Researcher: The target is a glyoxalase-related protein domain-containing protein from Enterobacteriaceae: MSKELLMERISRFDLQDQGVEILLALDGFIVNEPLNVRQLKMHAKLMKNTLSTKGIVVKTTQSQELVALFHGFKDWRNAVDQLGSSES

The starting nanobody, numbered sequentially along its chain, is: QLQLVESGGGLVQAGGSMRLSCAASGTSFLVGMGWHRQAPGKQRELVARIIFGKPTYDDSVKGRFTISRDNTKNTVYLQMNSLKVEDTAVYYCAALEFTLTHGQSTASTYWGQGTQVTVSS

Modelled complex:
Amino acid sequence: MSKELLMERISRFDLQDQGVEILLALDGFIVNEPLNVRQLKMHAKLMKNTLSTKGIVVKTTQSQELVALFHGFKDWRNAVDQLGSSES
Amino acid sequence: QLQLVESGGGLVQAGGSMRLSCAASGTSFLVGMGWHRQAPGKQRELVARIIFGKPTYDDSVKGRFTISRDNTKNTVYLQMNSLKVEDTAVYYCAALEFTLTHGQSTASTYWGQGTQVTVSS
Repeated sequence: MSKELLMERISRFDLQDQGVEILLALDGFIVNEPLNVRQLKMHAKLMKNTLSTKGIVVKTTQSQELVALFHGFKDWRNAVDQLGSSES
Repeated sequence: QLQLVESGGGLVQAGGSMRLSCAASGTSFLVGMGWHRQAPGKQRELVARIIFGKPTYDDSVKGRFTISRDNTKNTVYLQMNSLKVEDTAVYYCAALEFTLTHGQSTASTYWGQGTQVTVSS
């Protein structure tokens, strides 16, 4: 996990006030290995739904970026590129 | 163990300025850092904090105090200007650490030992 990028991105999305809740929701799901893009999208959807039950709205694109950073990628594009290249 | 090392306190005239520093040891995931103060006979109260890069100030210090954080050094600063006798207190550094444990994450607050700030008239 890139802690610095994750904190920076939460701030860039103007989600600082919900930052702890976002971190708890990210860590609240177990993602099975081997990791792939479908699993990252599922993790992002589950995180977003959990936050919604608490009245916290996060866009799909924001949730995907945060999940990518949580799993140690540099951003969502980097995650798709790295995990997609293993399918070739 | 996370440790907080405060510096910069002392004696200053009313109307003067002082800068406090607090450095956190280790490689902890610190989502916030800040300052509280405790005057004689009073409860500890928030002065200023930065959480996820957003500063928050107590109303009594807005416009006079500025909090900043250097993430590369895990260090927080409190610039105190236009000091008043009422600002006299022990100032404590605080840090909010987030610990990831694969579905059992926690947030914990750590405190420094305090530094005395005395404002004389």

Modeller: All structures and outcomes here are computed predictions, not measurements, and real binding may differ.

Researcher: Is there any binding benefit from F29Y+G103R?

Modeller: None, it's a predicted liability. The binder gains a hydroxyl in CDR1 and a large charged side chain in CDR3. Neither design has a reliable pose, so contacts can't explain the difference.

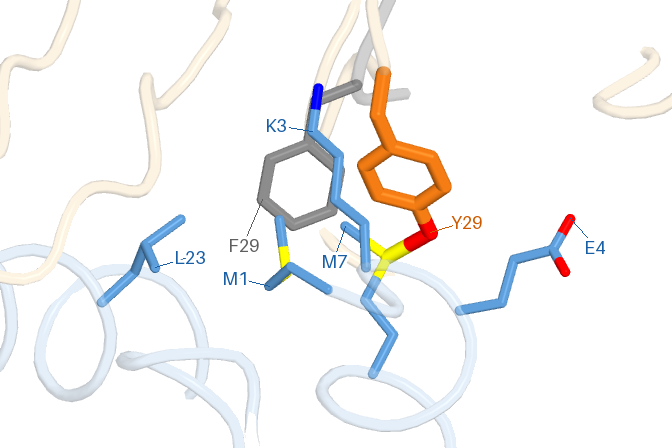
F29Y near target Lys3, Met7 and Leu23, with the old side chain gray, the new one orange and target residues blue. Each close-up shows one of several predicted models, with close polar atoms joined by dashes; the discussion ignores those that don't recur across predictions.

Researcher: Would V31M+H102Y make a stronger or weaker binder?

Modeller: Weaker than the start, by prediction. Both side chains grow, in CDR1 and CDR3 respectively, but the binder's placement remains too uncertain to interpret.

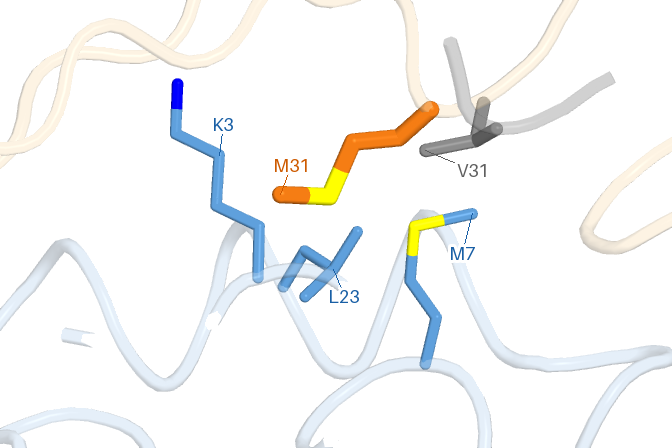
V31M beside target Lys3, Met7 and Leu23.

Researcher: Is F29G a gain, a loss or neutral for binding?

Modeller: A predicted loss. Glycine removes the aromatic ring and may loosen CDR1, though there is no dependable pose to support that explanation.

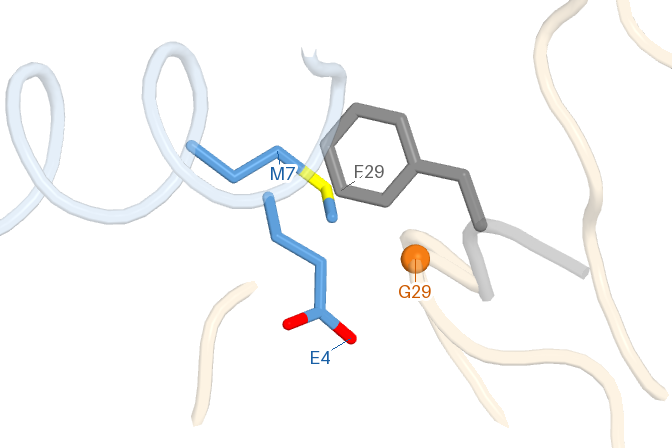
F29G near target Glu4 and Met7, with the old binder laid onto the new pose.

Researcher: Which binds more tightly, F52H+L100P or the start?

Modeller: The start is expected to. Histidine makes the CDR2 ring more polar and proline restricts the CDR3 backbone, but where either meets the target is unresolved.

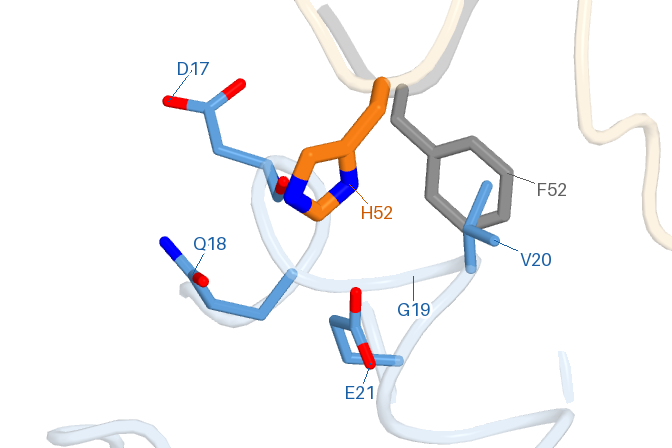
F52H near target Asp17, Gly19 and Val20, with the old binder overlaid on the new pose.

Researcher: Would F52R+T101H bind less well than the start?

Modeller: Yes, less well in the model. A positive charge replaces the CDR2 phenyl ring, and CDR3 gains an imidazole. Docking is still uncertain, and the start remains the baseline.

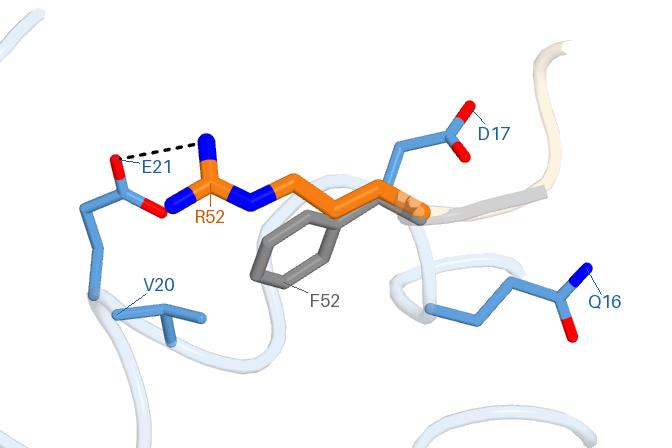
F52R near target Gln16, Asp17 and Glu21, with the old binder superimposed on the new pose.

Researcher: Does F29W bring any binding benefit?

Modeller: Yes, a large predicted benefit. The binder now has a well-defined pose, with its Trp29 against target Lys3, Met7 and Leu23. The broad indole probably covers this helical patch, including the lysine's hydrocarbon stem, better than phenylalanine, tyrosine or glycine can. This becomes the baseline.

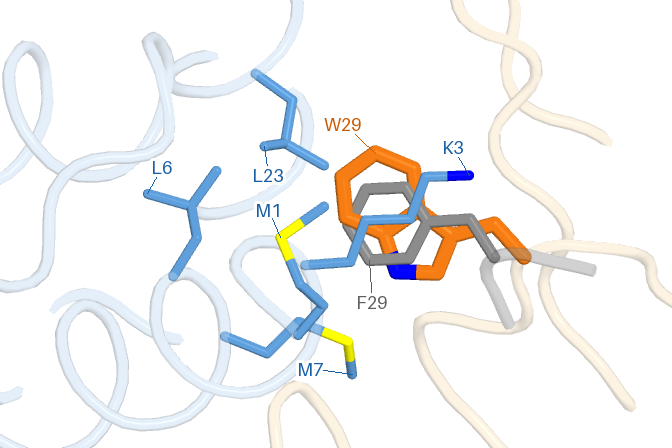
F29W among target Met1, Lys3, Leu6, Met7 and Leu23.

Researcher: With F52L added, is the binder stronger or weaker?

Modeller: Much weaker, as modelled. Binder Phe52 sits among target Met7, Ile10, Gln16, Gly19 and Leu23, and with leucine the pose becomes unreliable. Hydrophobicity alone seems insufficient here, so the ring's size and flatness probably matter.

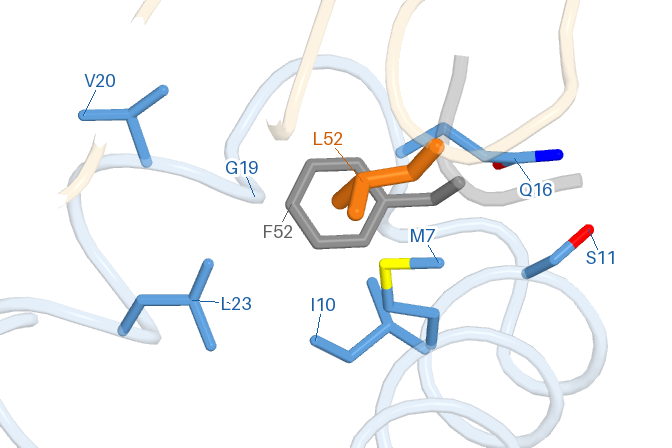
F52L with target Met7, Ile10, Gln16, Gly19 and Leu23.

Researcher: How would you label I51L+T101G for binding: gain, loss or neutral?

Modeller: A predicted gain. In CDR2, Ile51 grazes target Gln16, and leucine grazes Asp17 as well. In CDR3, Thr101's slight contact with target Asp27 becomes a backbone hydrogen bond from Gly101, perhaps because glycine lets the loop turn more freely. Binder Phe52 picks up target Val20, while binder Leu100 and Ala107 lose target Phe70 and Val20 respectively. Neither mutation can be credited alone, and both enter the baseline.

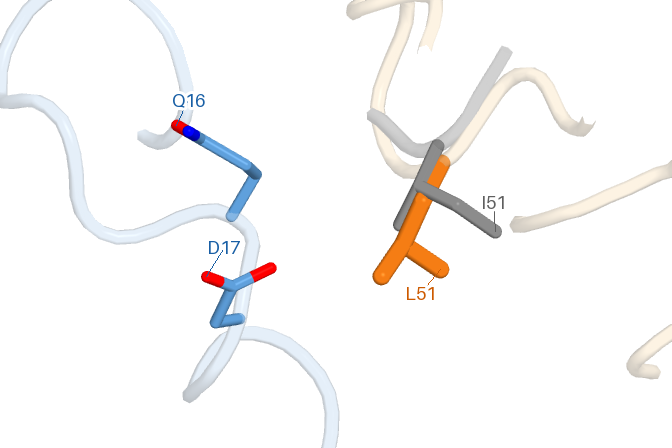
I51L beside target Gln16 and Asp17.

Researcher: Compare V31L+S105Y with the baseline. Which binds more tightly?

Modeller: The baseline, by a wide predicted margin. There, binder Val31 rests on target Met7, and binder Ser105 lies against target Asp27 and hydrogen-bonds to it. The variant can't be placed reliably, and either larger side chain might crowd the interface.

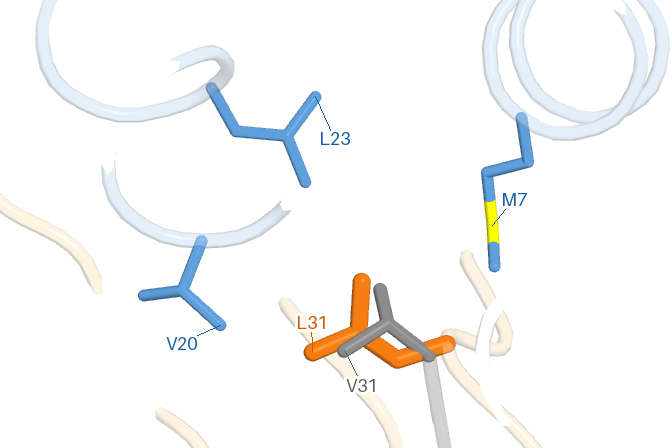
V31L near target Met7, Val20 and Leu23.

Researcher: Would L51H+H102F bind less well than the baseline?

Modeller: Yes, that is the prediction. Binder His51 brushes target Gln16 but no longer Asp17. Binder Phe102 keeps histidine's backbone hydrogen bond to target Asp27, and binder Ala107 regains target Val20. These small shifts don't explain the decline.

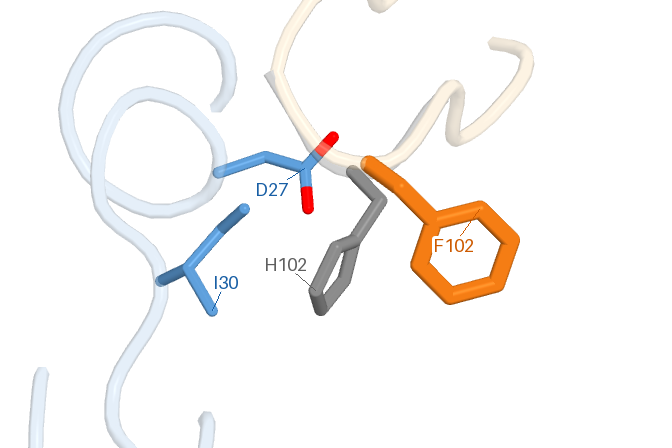
H102F beside target Asp27 and Ile30.

Researcher: Any binding benefit from W29F+F98V?

Modeller: None, it's a large predicted liability. The smaller ring at binder position 29 loses target Met1. In CDR3, Phe98 covers target Leu23 and Leu24, whereas valine meets Val20 and Leu23. Binder Leu100 gains target Met1 and Leu23, apparently without making up for the lost aromatic surface.

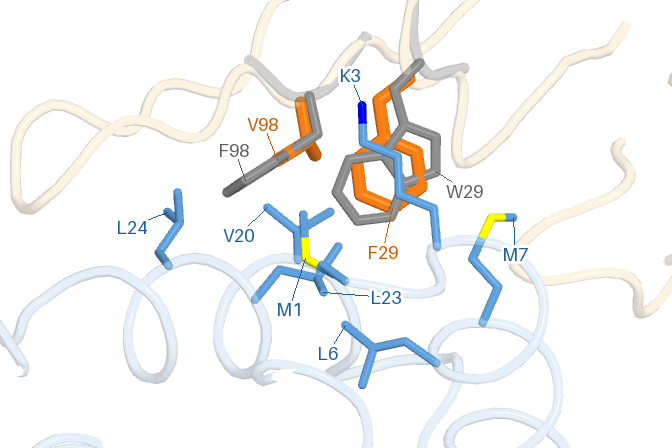
W29F+F98V with target Met1, Met7, Val20, Leu23 and Leu24.

Researcher: Would you call G53M+S105G a stronger or weaker binder?

Modeller: Stronger, by prediction. In CDR2, Gly53 only skims target Met7, while methionine lies along target Glu4, Met7 and Glu8 and makes a backbone hydrogen bond to Ser11. Its long, flexible side chain plausibly suits that helix face. Binder Gly105 replaces serine's contacts with a backbone hydrogen bond to target Asp27, and binder Gln104 adds one too. Binder Leu100 regains target Phe70, and target Val20 passes from binder Phe52 to Ala107. Both mutations join the baseline, their separate contributions unknown.

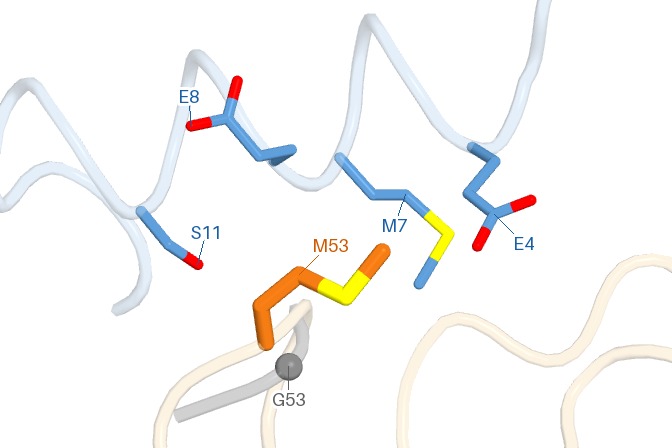
G53M alongside target Glu4, Met7, Glu8 and Ser11.

Researcher: Is L51K+F52I a binding gain, a loss or neutral?

Modeller: A large computed loss. Binder Leu51 rests against target Gln16, whereas lysine only brushes Gln16 and Asp17. Binder Ile52 keeps target Met7 and Gln16 but loses Ile10, Gly19 and Leu23, suggesting an underfilled site. Binder Met53 also loses target Glu4, Met7 and Ser11. New CDR1 contacts, from Thr27 to target Lys3 and from Trp29 to target Leu6 and Phe70, don't compensate.

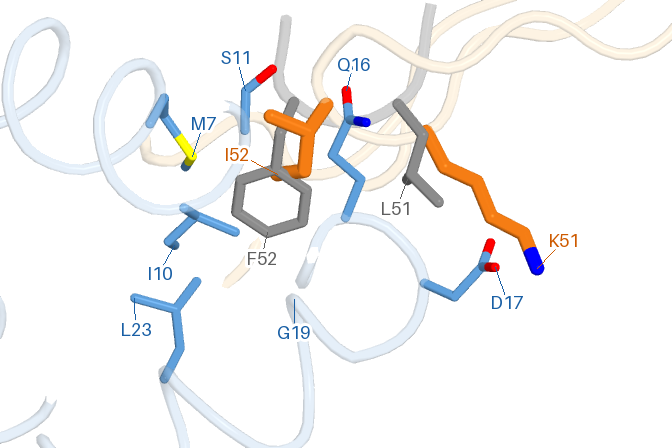
L51K+F52I with target Met7, Ile10, Gln16, Asp17 and Leu23.

Researcher: Which holds the target more tightly, the baseline or W29F alone?

Modeller: The baseline is predicted to. Both rings touch target Met1, Lys3, Met7 and Leu23, and binder Leu100 even gains target Met1, so the contact partners don't explain it. Tryptophan may simply bury more of the same patch.

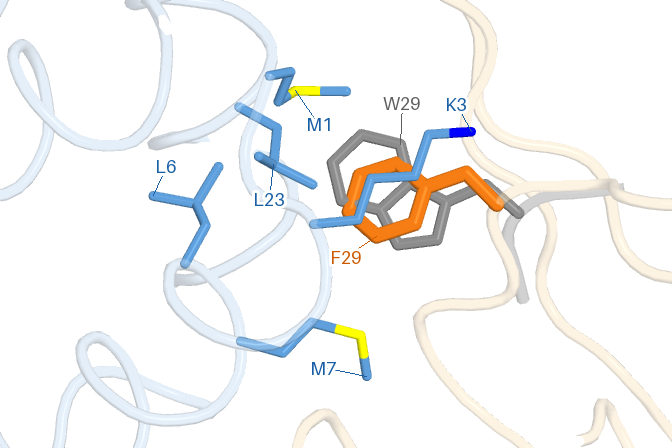
W29F among target Met1, Lys3, Met7 and Leu23.

Researcher: Would V31W bind less well than the baseline?

Modeller: Yes, far less well in the model. Binder Val31 touches only target Met7. Tryptophan also reaches target Lys3, Leu6 and Leu23, while binder Met53 loses target Glu4. The added ring may compete for the patch that binder Trp29 already covers, so more contact need not mean a better fit.

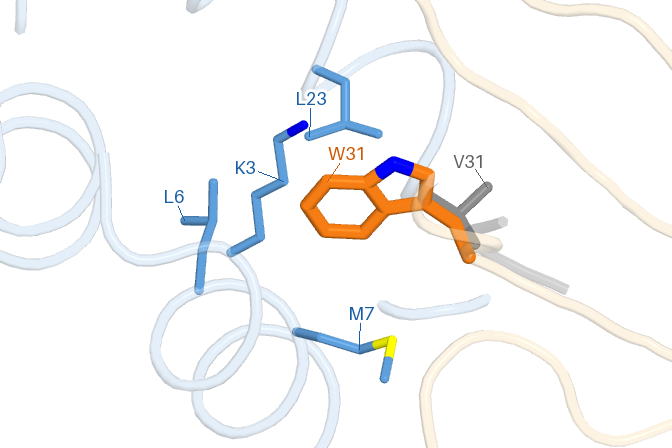
V31W near target Lys3, Leu6, Met7 and Leu23.

Researcher: Does binding benefit from F52D+H102A?

Modeller: No, it's a major predicted liability, and the pose becomes uncertain. Binder His102 bonds to target Asp27 through its backbone, which alanine could in principle preserve. The likelier problem is a carboxylate replacing binder Phe52 beside nonpolar target Met7, Ile10 and Leu23, though this round doesn't separate the mutations.

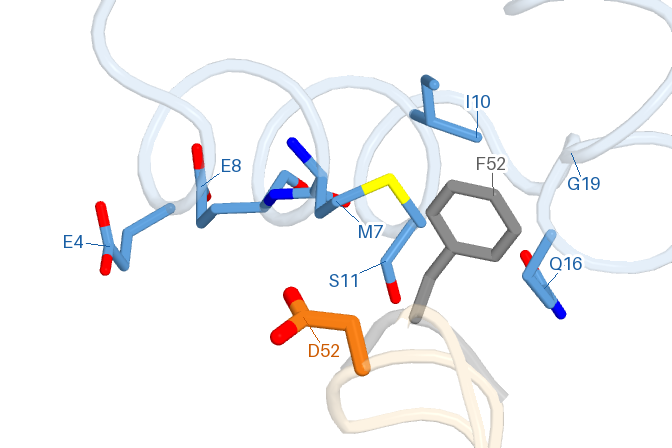
F52D with target Met7, Ile10, Gln16 and Gly19.

Researcher: Would F52M+F98N give a stronger or weaker binder?

Modeller: A much weaker one is expected. Binder Met52 keeps all of phenylalanine's partners, while binder Asn98 keeps target Leu23 but loses Leu24. Binder Trp29, Met53 and Ala107 lose target Met1, Ser11 and Val20 respectively. A polar amide probably suits the leucines poorly, but methionine may also fit less snugly than a ring.

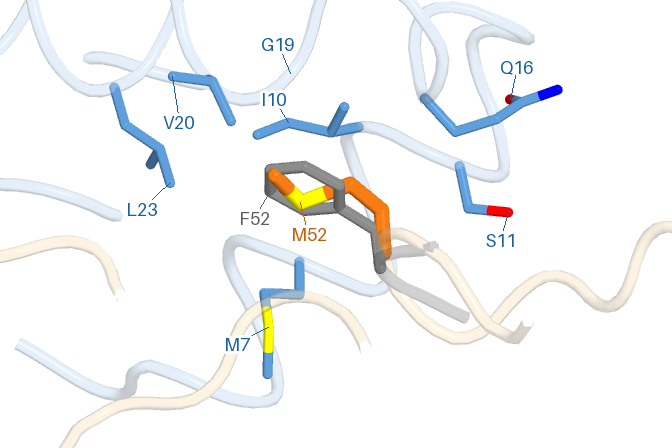
F52M among target Met7, Ile10, Gln16, Gly19 and Leu23.

Researcher: On the current baseline, is W29F+F98V a gain, a loss or neutral for binding?

Modeller: A predicted loss, though milder than before. Binder position 29 again loses target Met1, and position 98 trades target Leu24 for Val20. Binder Leu100 exchanges target Phe70 for Met1 and Leu23, while binder Met53 and Ala107 lose target Glu4 and Val20 respectively. Reduced aromatic coverage is again a plausible cause.

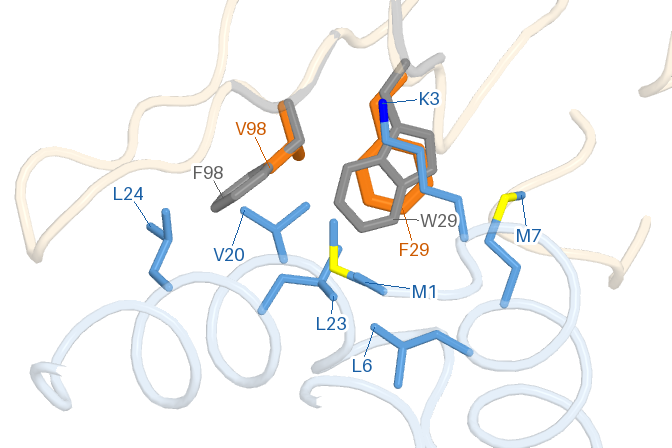
W29F+F98V beside target Met1, Lys3, Val20, Leu23 and Leu24.

Researcher: Which design ranks best overall?

Modeller: The one carrying F29W+I51L+G53M+T101G+S105G. It has a confidently modelled interface and is predicted to bind far better than the start: QLQLVESGGGLVQAGGSMRLSCAASGTSWLVGMGWHRQAPGKQRELVARILFMKPTYDDSVKGRFTISRDNTKNTVYLQMNSLKVEDTAVYYCAALEFTLGHGQGTASTYWGQGTQVTVSS

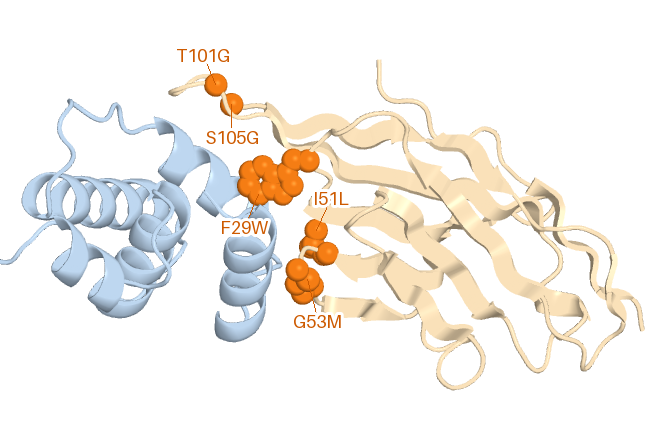
The whole final complex, with the target pale blue, the binder pale orange and side chains that differ from the start as orange spheres.

Researcher: What does this target want from a binder?

Modeller: The predictions favor aromatic side chains on its hydrophobic helix faces: binder Trp29 over target Met1, Lys3, Met7 and Leu23, binder Phe52 among target Met7, Ile10, Gly19 and Leu23, and binder Phe98 on target Leu23 and Leu24. Single mutations support positions 29 and 52, while the case for 98 rests on pairs.

They also favor a compact binder Val31 and, on paired evidence, binder Leu51 at target Gln16 and binder Met53 along the target's first helix. In CDR3, the backbone from 101 to 105 hydrogen-bonds to target Asp27, probably helped by glycine at each end.

They argue against shrinking the aromatics, placing charged or polar side chains at binder positions 52 and 98, and adding bulk at position 31.